Student: An arginine juts from a loop of our target, a tRNA (guanine-N(7)-)-methyltransferase from Myxococcia. How does the nanobody meet it?

Target: MSSRRVRQHVNPLRSDLLSIDDVPRVEGPPGASLEVELGSAEAHFLMDRAVETPDRHYVGIEIRIEMVHKANREAAHRGLAGKVRSVFANISVDMPRLFAPHSVSRFFVNFPDPWFKERQHKRRVIDPSLVDDMLDALVDGGEIYVNTDIFELALDAMQALEMNPGVRNVLSPWTFLRQSVFSSRSRRERQCERDGTKIWRLAYRRA

Starting nanobody: DVQLVESGGGLVQPGGSLRLSCAASESILRGNAMAWYRQGPGEQRELVAVISSDGITIYADSVKGRFTISRDNAKNMVYLLMSNLRPEDTAVYYCNRNLIPPWGQGTQVTVSS

Folding the sequences together gives this model.
Amino acid sequence: MSSRRVRQHVNPLRSDLLSIDDVPRVEGPPGASLEVELGSAEAHFLMDRAVETPDRHYVGIEIRIEMVHKANREAAHRGLAGKVRSVFANISVDMPRLFAPHSVSRFFVNFPDPWFKERQHKRRVIDPSLVDDMLDALVDGGEIYVNTDIFELALDAMQALEMNPGVRNVLSPWTFLRQSVFSSRSRRERQCERDGTKIWRLAYRRA
Amino acid sequence: DVQLVESGGGLVQPGGSLRLSCAASESILRGNAMAWYRQGPGEQRELVAVISSDGITIYADSVKGRFTISRDNAKNMVYLLMSNLRPEDTAVYYCNRNLIPPWGQGTQVTVSS
């Protein structure tokens, strides 16, 4: 079942998992909006986005190579290969190589894995360094959306975002958005809505 | 006063404009973001636009570039200026604080020739 060495379980003796050698630079055409999902899995959310707003470009960043391949095959099958692309990269270290400054209109982090470091140390899914990387890549007025059904992860992400002066909560400081502004839904998001499971939604805008 | 009152709806031709108004108590508006929602016939409620207490805005993609949310904190008012209206904009429009009661009765917008 493993398609690759697990990035989230970094062993100090496995330093070959720290970066990806041939990380591509990701850019949309000049003047076109680029939307990026971090941890995109099979990219179902981005494919929904491409149907909702077909005039934009969508890139998913995913460390699980089999998910990257599945996403790109499905995009091609659906006629979306020119609009939706999955890229194999490590968001913990590769973000500056992936994106030029001021090139991304929106970042999405949907239902992130609660843990991807050594078991003895709790790790934030969205930490201050990732927020800095997203900010460097965002256009002026660019947006960050985080959605999770895990409250502790939502609070960790909120703290990282609120402590950064380069982003502003679109509501009020320390406030969750209670309804998505998008008609697109990730797979887990649809399940939560059907089950009545609370989704913690964060929406921030580059200051 | 904890009530919200929406107004300014009406019948308009495609391509036309309307300005919706939302009067709300200071207790609802002070320090809080406000939003416009809409619900078309047989449809689920849709978030249209949000404005923070100090003017940060976001918009649903279906209305971006055509609608403008604004607020006047001194008058306890929130507005939605709608231009280049389309038949699919037909709905009851509601002003609310992030889905937190109270709700007003809404104001009907009908875009039809």
């Amino acid at each position: 079942m493993s398609s690759r060495r697990v990035r989230q379980h970094v062993n100090p003796l496995r330093s070959d998992l720290l970066s990806i050698d041939d990380v591509p630079r990701v850019e949309g055409p000049p003047g076109a909006s680029l939307e990026v999902e971090l941890g995109s899995a099979e990219a179902h959310f981005l494919m929904d986005r491409a149907v909702e707003t077909p005039d934009r470009h969508y890139v998913g960043i995913e460390i699980r190579i089999e998910m990257v391949h599945k996403a790109n095959r499905e995009a091609a099958h659906r006629g979306l290969a020119g609009k939706v692309r999955s890229v194999f990269a490590n968001i913990s270290v590769d973000m500056p190589r992936l994106f030029a400054p001021h090139s991304v209109s929106r970042f999405f982090v949907n239902f992130p894995d609660p843990w991807f470091k050594e078991r003895q140390h709790k790790r934030r899914v969205i930490d201050p360094s990732l927020v800095d990387d997203m900010l460097d890549a965002l256009v002026d007025g660019g947006e960050i959306y985080v959605n999770t059904d895990i409250f502790e992860l939502a609070l960790d992400a909120m703290q990282a975002l609120e402590m950064n002066p380069g982003v502003r909560n679109v509501l009020s400081p320390w406030t969750f958005l209670r309804q998505s502004v998008f008609s697109s839904r990730s797979r887990r998001e649809r399940q939560c809505e059907r089950d009545g499971t609370k989704i913690w939604r964060l929406a921030y805008r580059r200051a | 006063d904890v009530q919200l009152v929406e107004s300014g709806g009406g019948l308009v031709q495609p391509g036309g404009s309307l300005r919706l108004s939302c009067a709300a108590s200071e207790s609802i508006l002070r320090g809080n973001a406000m939003a416009w929602y809409r619900q078309g016939p047989g449809e689920q409620r849709e978030l249209v636009a949000v404005i923070s207490s100090d003017g940060i805005t976001i918009y649903a993609d279906s209305v971006k570039g055509r609608f403008t949310i604004s607020r006047d904190n001194a008058k306890n008012m929130v507005y939605l200026l709608m231009s280049n209206l389309r038949p699919e904009d037909t709905a009851v429009y509601y002003c609310n604080r992030n889905l937190i009661p109270p709700w007003g009765q809404g104001t009907q917008v009908t875009v039809s020739s």

Tutor: That is Arg178, which touches Asn98, Leu99 and Ile100 of the nanobody's CDR3. CDR1 lies by target Leu171 and Ser172, and CDR2 by target Arg168, Val170 and Arg205. Numbering is sequential along each chain, so anything above 113 belongs to the target. Every structure and binding effect here is computed rather than measured.

Student: What happens with phenylalanine in place of the nanobody's Ala33 and aspartate in place of Thr57?

Tutor: The pair is predicted to impair binding severely, leaving no reliable pose. Ala33 rests on target Leu171, where a ring may not fit, and Thr57's backbone bonds to Arg205. Either swap could be responsible.

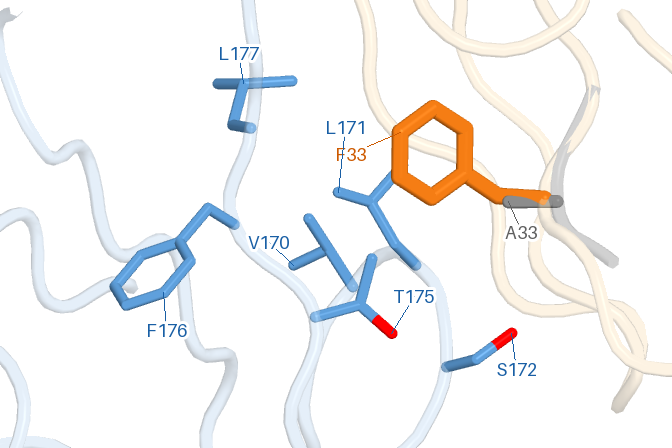
Phenylalanine in place of Ala33, overlaid on the parent's pose near Leu171, with the old side chain gray, the new orange and target residues blue. Each close-up shows one of several predicted models, with close polar atoms joined by dashes; a bond that most other predictions lack is treated as absent in the text.

Student: Leucine in place of Ile56, with valine in place of Ile58?

Tutor: This variant scores far below its parent, the best design so far. Val58 still meets target Val170, but Leu56 keeps only Arg168 and loses Arg205. Framework contacts with target Gln179 also fall away, suggesting a wider shift.

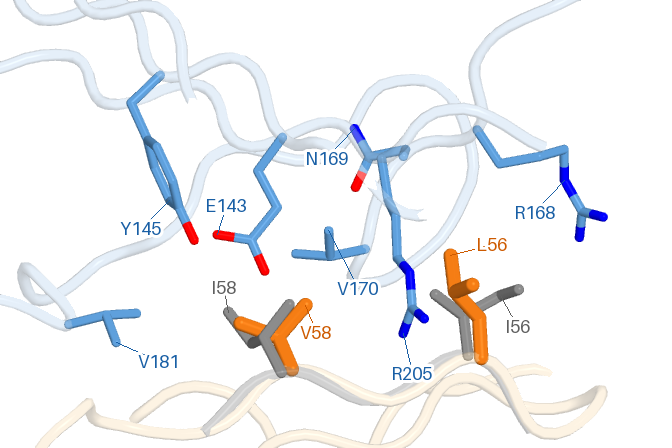
Leucine and valine in place of Ile56 and Ile58, near Arg168, Val170 and Arg205.

Student: Phenylalanine in place of Leu29, and tyrosine in place of Ile58?

Tutor: That is expected to be a much weaker binder, and its placement is uncertain. Leu29 has no lasting target contact, while Ile58 sits on Val170. Tyrosine may crowd that spot, or phenylalanine may disturb CDR1.

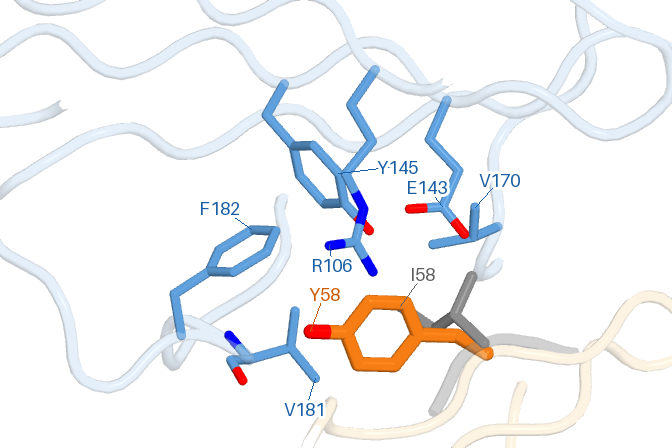
Tyrosine in place of Ile58, overlaid on the parent's pose near Val170 and Val181.

Student: What about lysine in place of Asn98 and leucine in place of Ile100?

Tutor: These swaps are predicted to weaken binding greatly, and no clear pose emerges. Asn98 hydrogen-bonds to the backbone of target Phe176 and Arg178. Lysine probably cannot copy that geometry, and it brings positive charge toward an arginine.

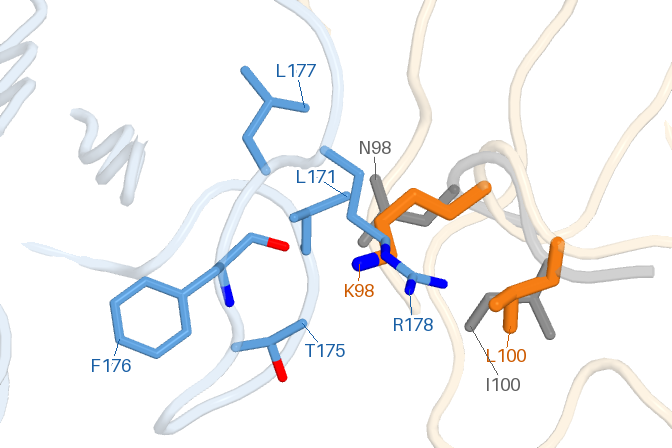
Lysine and leucine in place of Asn98 and Ile100, overlaid on the parent's pose near Phe176 and Arg178.

Student: Glutamate in place of Asp54, and asparagine in place of Leu99?

Tutor: Together they are predicted to boost binding greatly, and this becomes the parent. Glu54 keeps the salt bridge to target Arg168, while Asn99 only grazes Arg178 and Gln179. Nanobody Tyr37, Ser52 and Ile56 gain packing against Gln179, Leu171 and Val170 respectively, though nanobody Arg45 loses a hydrogen bond to Gln179. The nanobody may be seated better, but neither swap can claim the credit alone.

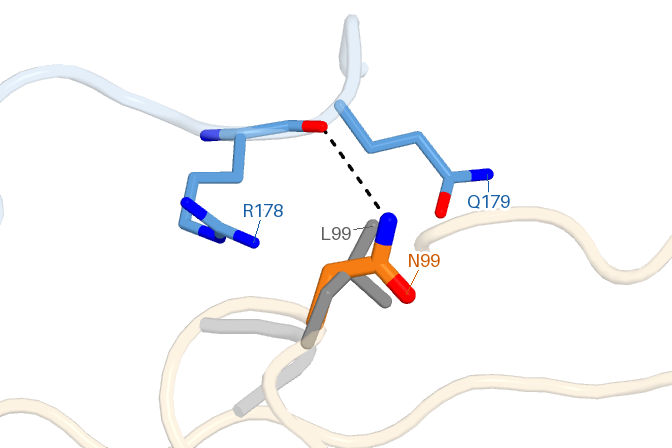
Asparagine in place of Leu99, beside Arg178 and Gln179.

Student: Aspartate in place of Gly31, with serine in place of Glu54?

Tutor: That variant scores below the new parent. Asp31 preserves the backbone bond to target Ser172, but short, neutral Ser54 hardly reaches Arg168. The lost salt bridge is a plausible cause.

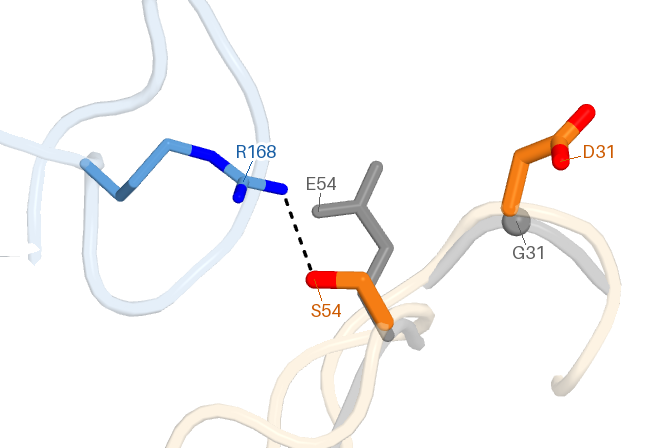
Aspartate and serine in place of Gly31 and Glu54, with Arg168.

Student: Isoleucine in place of Ser52, and aspartate in place of Asn99?

Tutor: They are predicted to diminish binding sharply, with no dependable pose. Little Ser52 fits against target Leu171, so isoleucine may be too bulky. Any attraction between aspartate and Arg178 fails to rescue the pair.

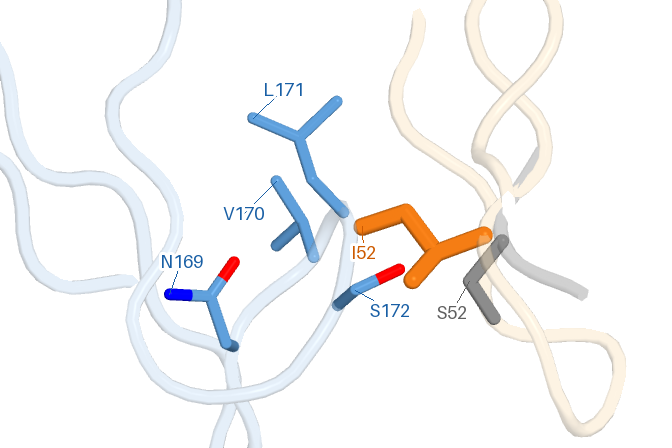
Isoleucine in place of Ser52, overlaid on the parent's pose near Leu171.

Student: And alanine in place of both Gly31 and Asn32?

Tutor: It scores about level with the parent, which stays. Position 31 loses its backbone bond to target Ser172, and position 32 its faint contact there, so these seem to contribute little.

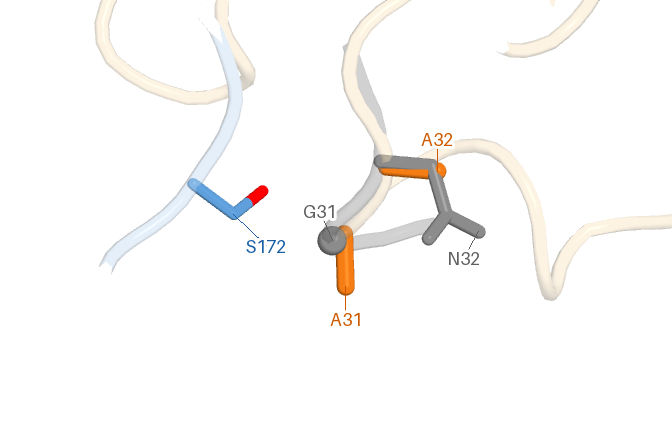
Alanines in place of Gly31 and Asn32, beside Ser172.

Student: Tyrosine in place of Ser53, with proline in place of Asn99?

Tutor: This is expected to be a far weaker binder, without a settled pose. Both original residues only skim the target, so lost contacts explain little. Proline might distort the backbone next to nanobody Asn98.

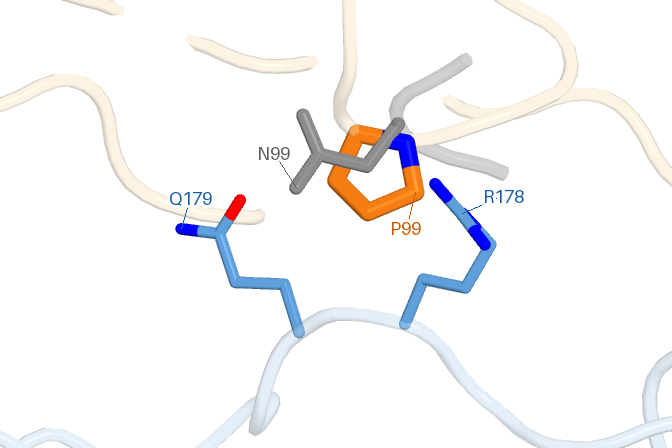
Proline in place of Asn99, overlaid on the parent's pose near Arg178 and Gln179.

Student: Phenylalanine in place of Ile56, and tyrosine in place of Ile58?

Tutor: The combination is predicted to impair binding heavily, and it cannot be placed with confidence. Both isoleucines lie against target Val170, where two rings may be too much to accommodate.

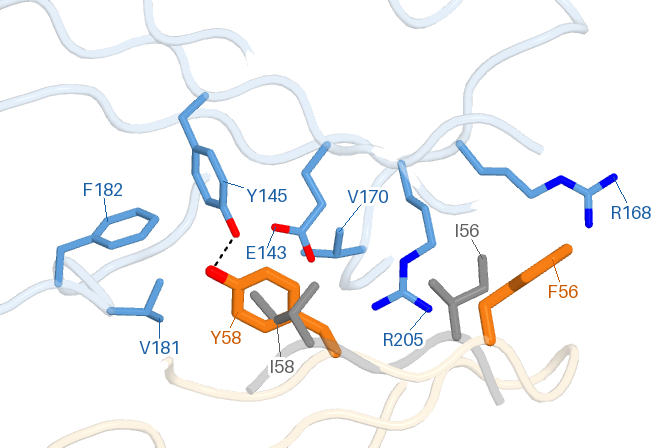
Phenylalanine and tyrosine in place of Ile56 and Ile58, near Arg168, Val170 and Arg205.

Student: How about leucine in place of Ile56 and glycine in place of Asn99?

Tutor: That is predicted to weaken binding. Leu56 retains target Arg168, Val170 and Arg205, while Gly99 loses just a glancing contact with Gln179. The contacts say little, though glycine may loosen CDR3.

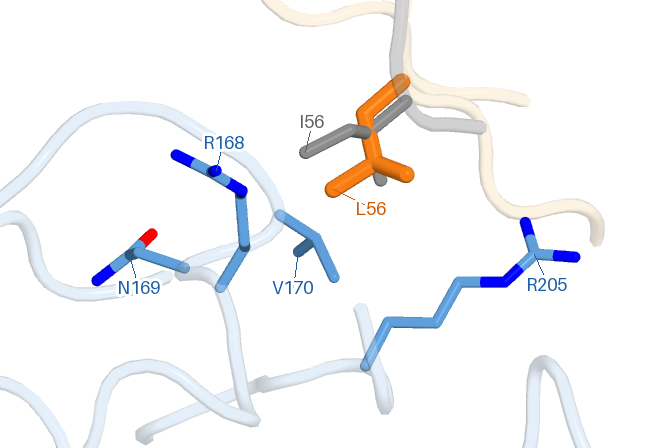
Leucine in place of Ile56, among Arg168, Val170 and Arg205.

Student: Tryptophan in place of Tyr59, with valine in place of Ile100?

Tutor: It scores far below the parent. Trp59 still brushes target Arg106 and Val181, and Val100 still leans on Arg178, so the contacts do not explain the drop.

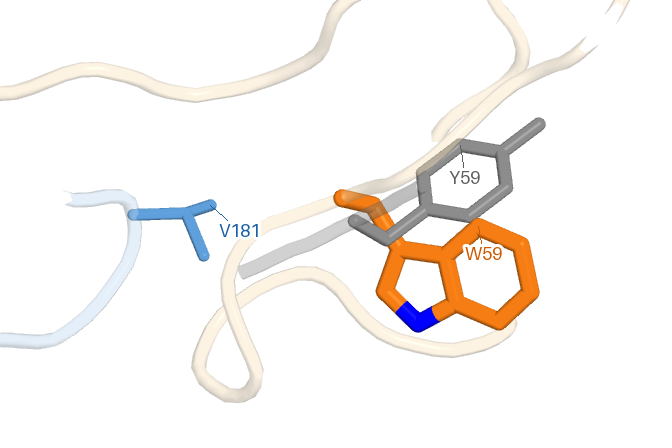
Tryptophan in place of Tyr59, near Val181.

Student: Glutamine in place of Ile56, and tyrosine in place of Asn98?

Tutor: These are predicted to diminish binding greatly, leaving the pose unresolved. Glutamine puts a polar group by target Val170, and tyrosine removes the compact amide that bonds to the target's backbone. Both could hurt.

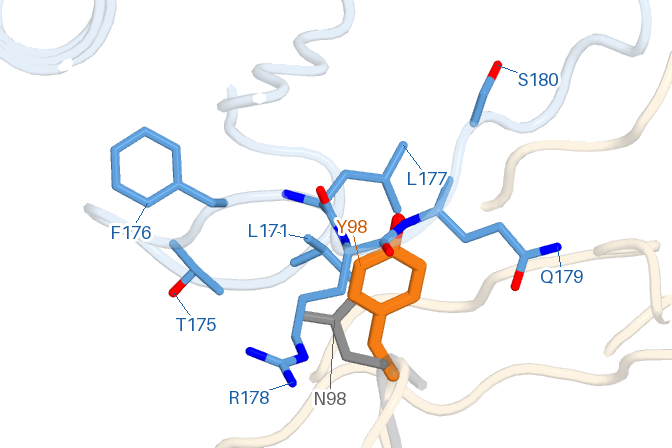
Tyrosine in place of Asn98, overlaid on the parent's pose near Leu171, Phe176 and Arg178.

Student: Leucine in place of Gly31, with tryptophan in place of Ser52?

Tutor: A much weaker binder is expected, with no trustworthy pose. Both swaps add bulk against the target's loop at Leu171 and Ser172, which may keep the surfaces apart.

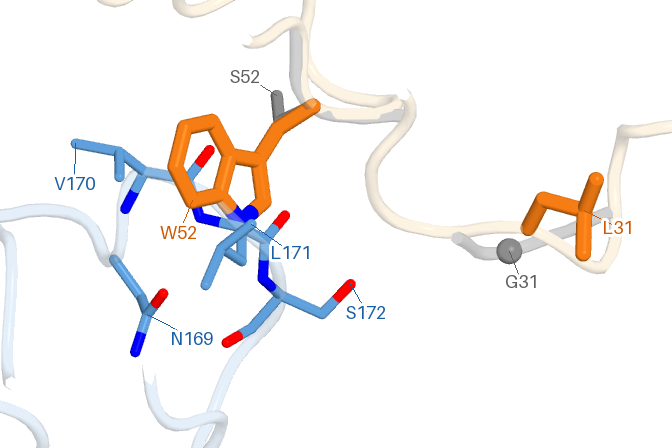
Leucine and tryptophan in place of Gly31 and Ser52, overlaid on the parent's pose near Leu171 and Ser172.

Student: Valine in place of Asn98, and glutamine in place of Ile100?

Tutor: This variant is predicted to weaken binding severely, and its placement is unreliable. Valine's side chain cannot hydrogen-bond, and glutamine may cover the stem of target Arg178 less well than isoleucine.

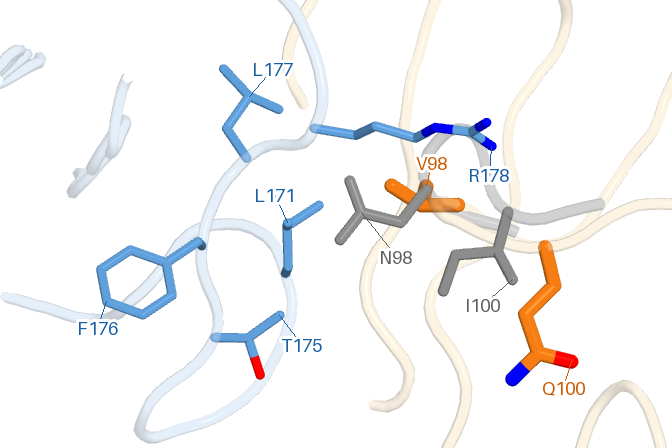
Valine and glutamine in place of Asn98 and Ile100, near Phe176 and Arg178.

Student: Phenylalanine in place of Ile58, with leucine in place of Tyr59?

Tutor: It scores far below the parent and finds no convincing pose. Tyr59 has only light target contacts, so I suspect the ring at 58 crowds Val170, although that swap is not isolated.

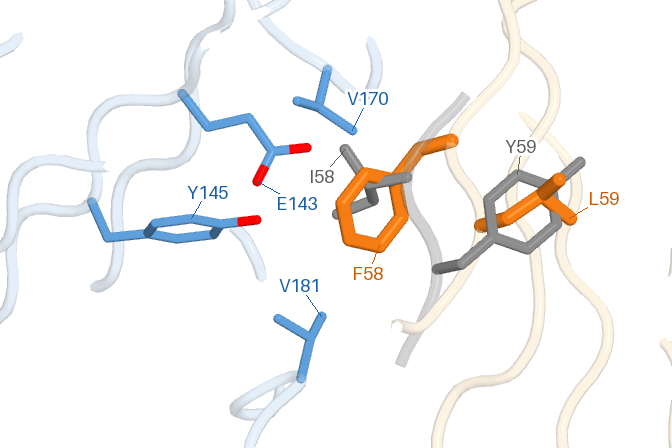
Phenylalanine and leucine in place of Ile58 and Tyr59, near Val170 and Val181.

Student: Tryptophan in place of Ala33, and methionine in place of Val50?

Tutor: They are predicted to impair binding greatly, with the pose left in doubt. Both original side chains are small and border target Leu171, probably leaving little room for larger ones.

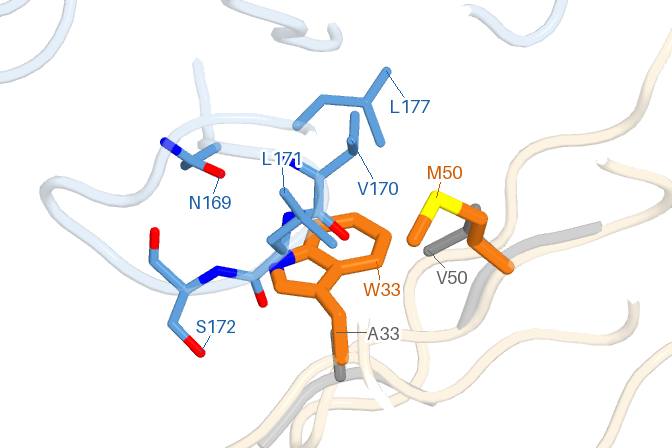
Tryptophan and methionine in place of Ala33 and Val50, overlaid on the parent's pose near Val170 and Leu171.

Student: Tyrosine in place of Ser53, with leucine in place of Ile56?

Tutor: The pair is predicted to strengthen binding, and both swaps are kept. Tyr53 only skims target Leu171, as serine does, and Leu56 has the same partners as before, but nanobody Ile58 gains packing against Arg205, which may help. Since each swap also appears in a losing variant with proline or glycine at 99, those partners now look the likelier culprits.

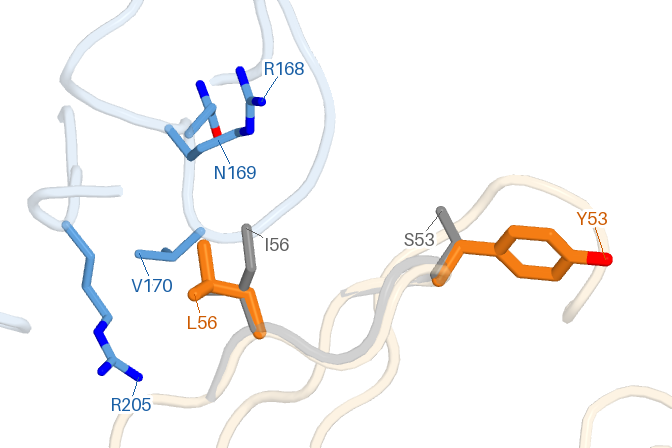
Tyrosine and leucine in place of Ser53 and Ile56, with Arg168, Val170 and Arg205.

Student: Which design comes out best?

Tutor: That one, which scores far above the start and has a confidently predicted interface. It carries Tyr53, Glu54, Leu56 and Asn99.

Its sequence: DVQLVESGGGLVQPGGSLRLSCAASESILRGNAMAWYRQGPGEQRELVAVISYEGLTIYADSVKGRFTISRDNAKNMVYLLMSNLRPEDTAVYYCNRNNIPPWGQGTQVTVSS

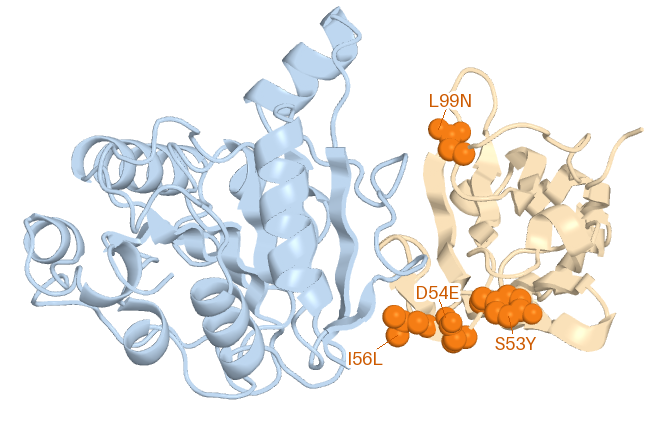
The final complex, with the target pale blue, the nanobody pale orange and side chains that differ from the start as orange spheres.

Student: So what does this target want from a binder?

Tutor: The predictions favor Asn98 bonding to the target's backbone, with Ile100 against Arg178. They favor compact residues at 33, 50 and 52 around target Leu171, and aliphatic ones, Leu56 and Ile58, over Val170 and Arg205. An acid at 54 may help, though its salt bridge is not among the final contacts. In the framework, Tyr37, Arg45 and Leu47 meet target Gln179, and Asp61 pairs with target Arg49, Arg56 and Arg106, but no swap tests these.

The predictions argue against replacing Asn98, adding bulk at 33 or 52, putting rings at 58, or using proline or glycine at 99. Because the swaps all come in pairs, each of these preferences remains an inference.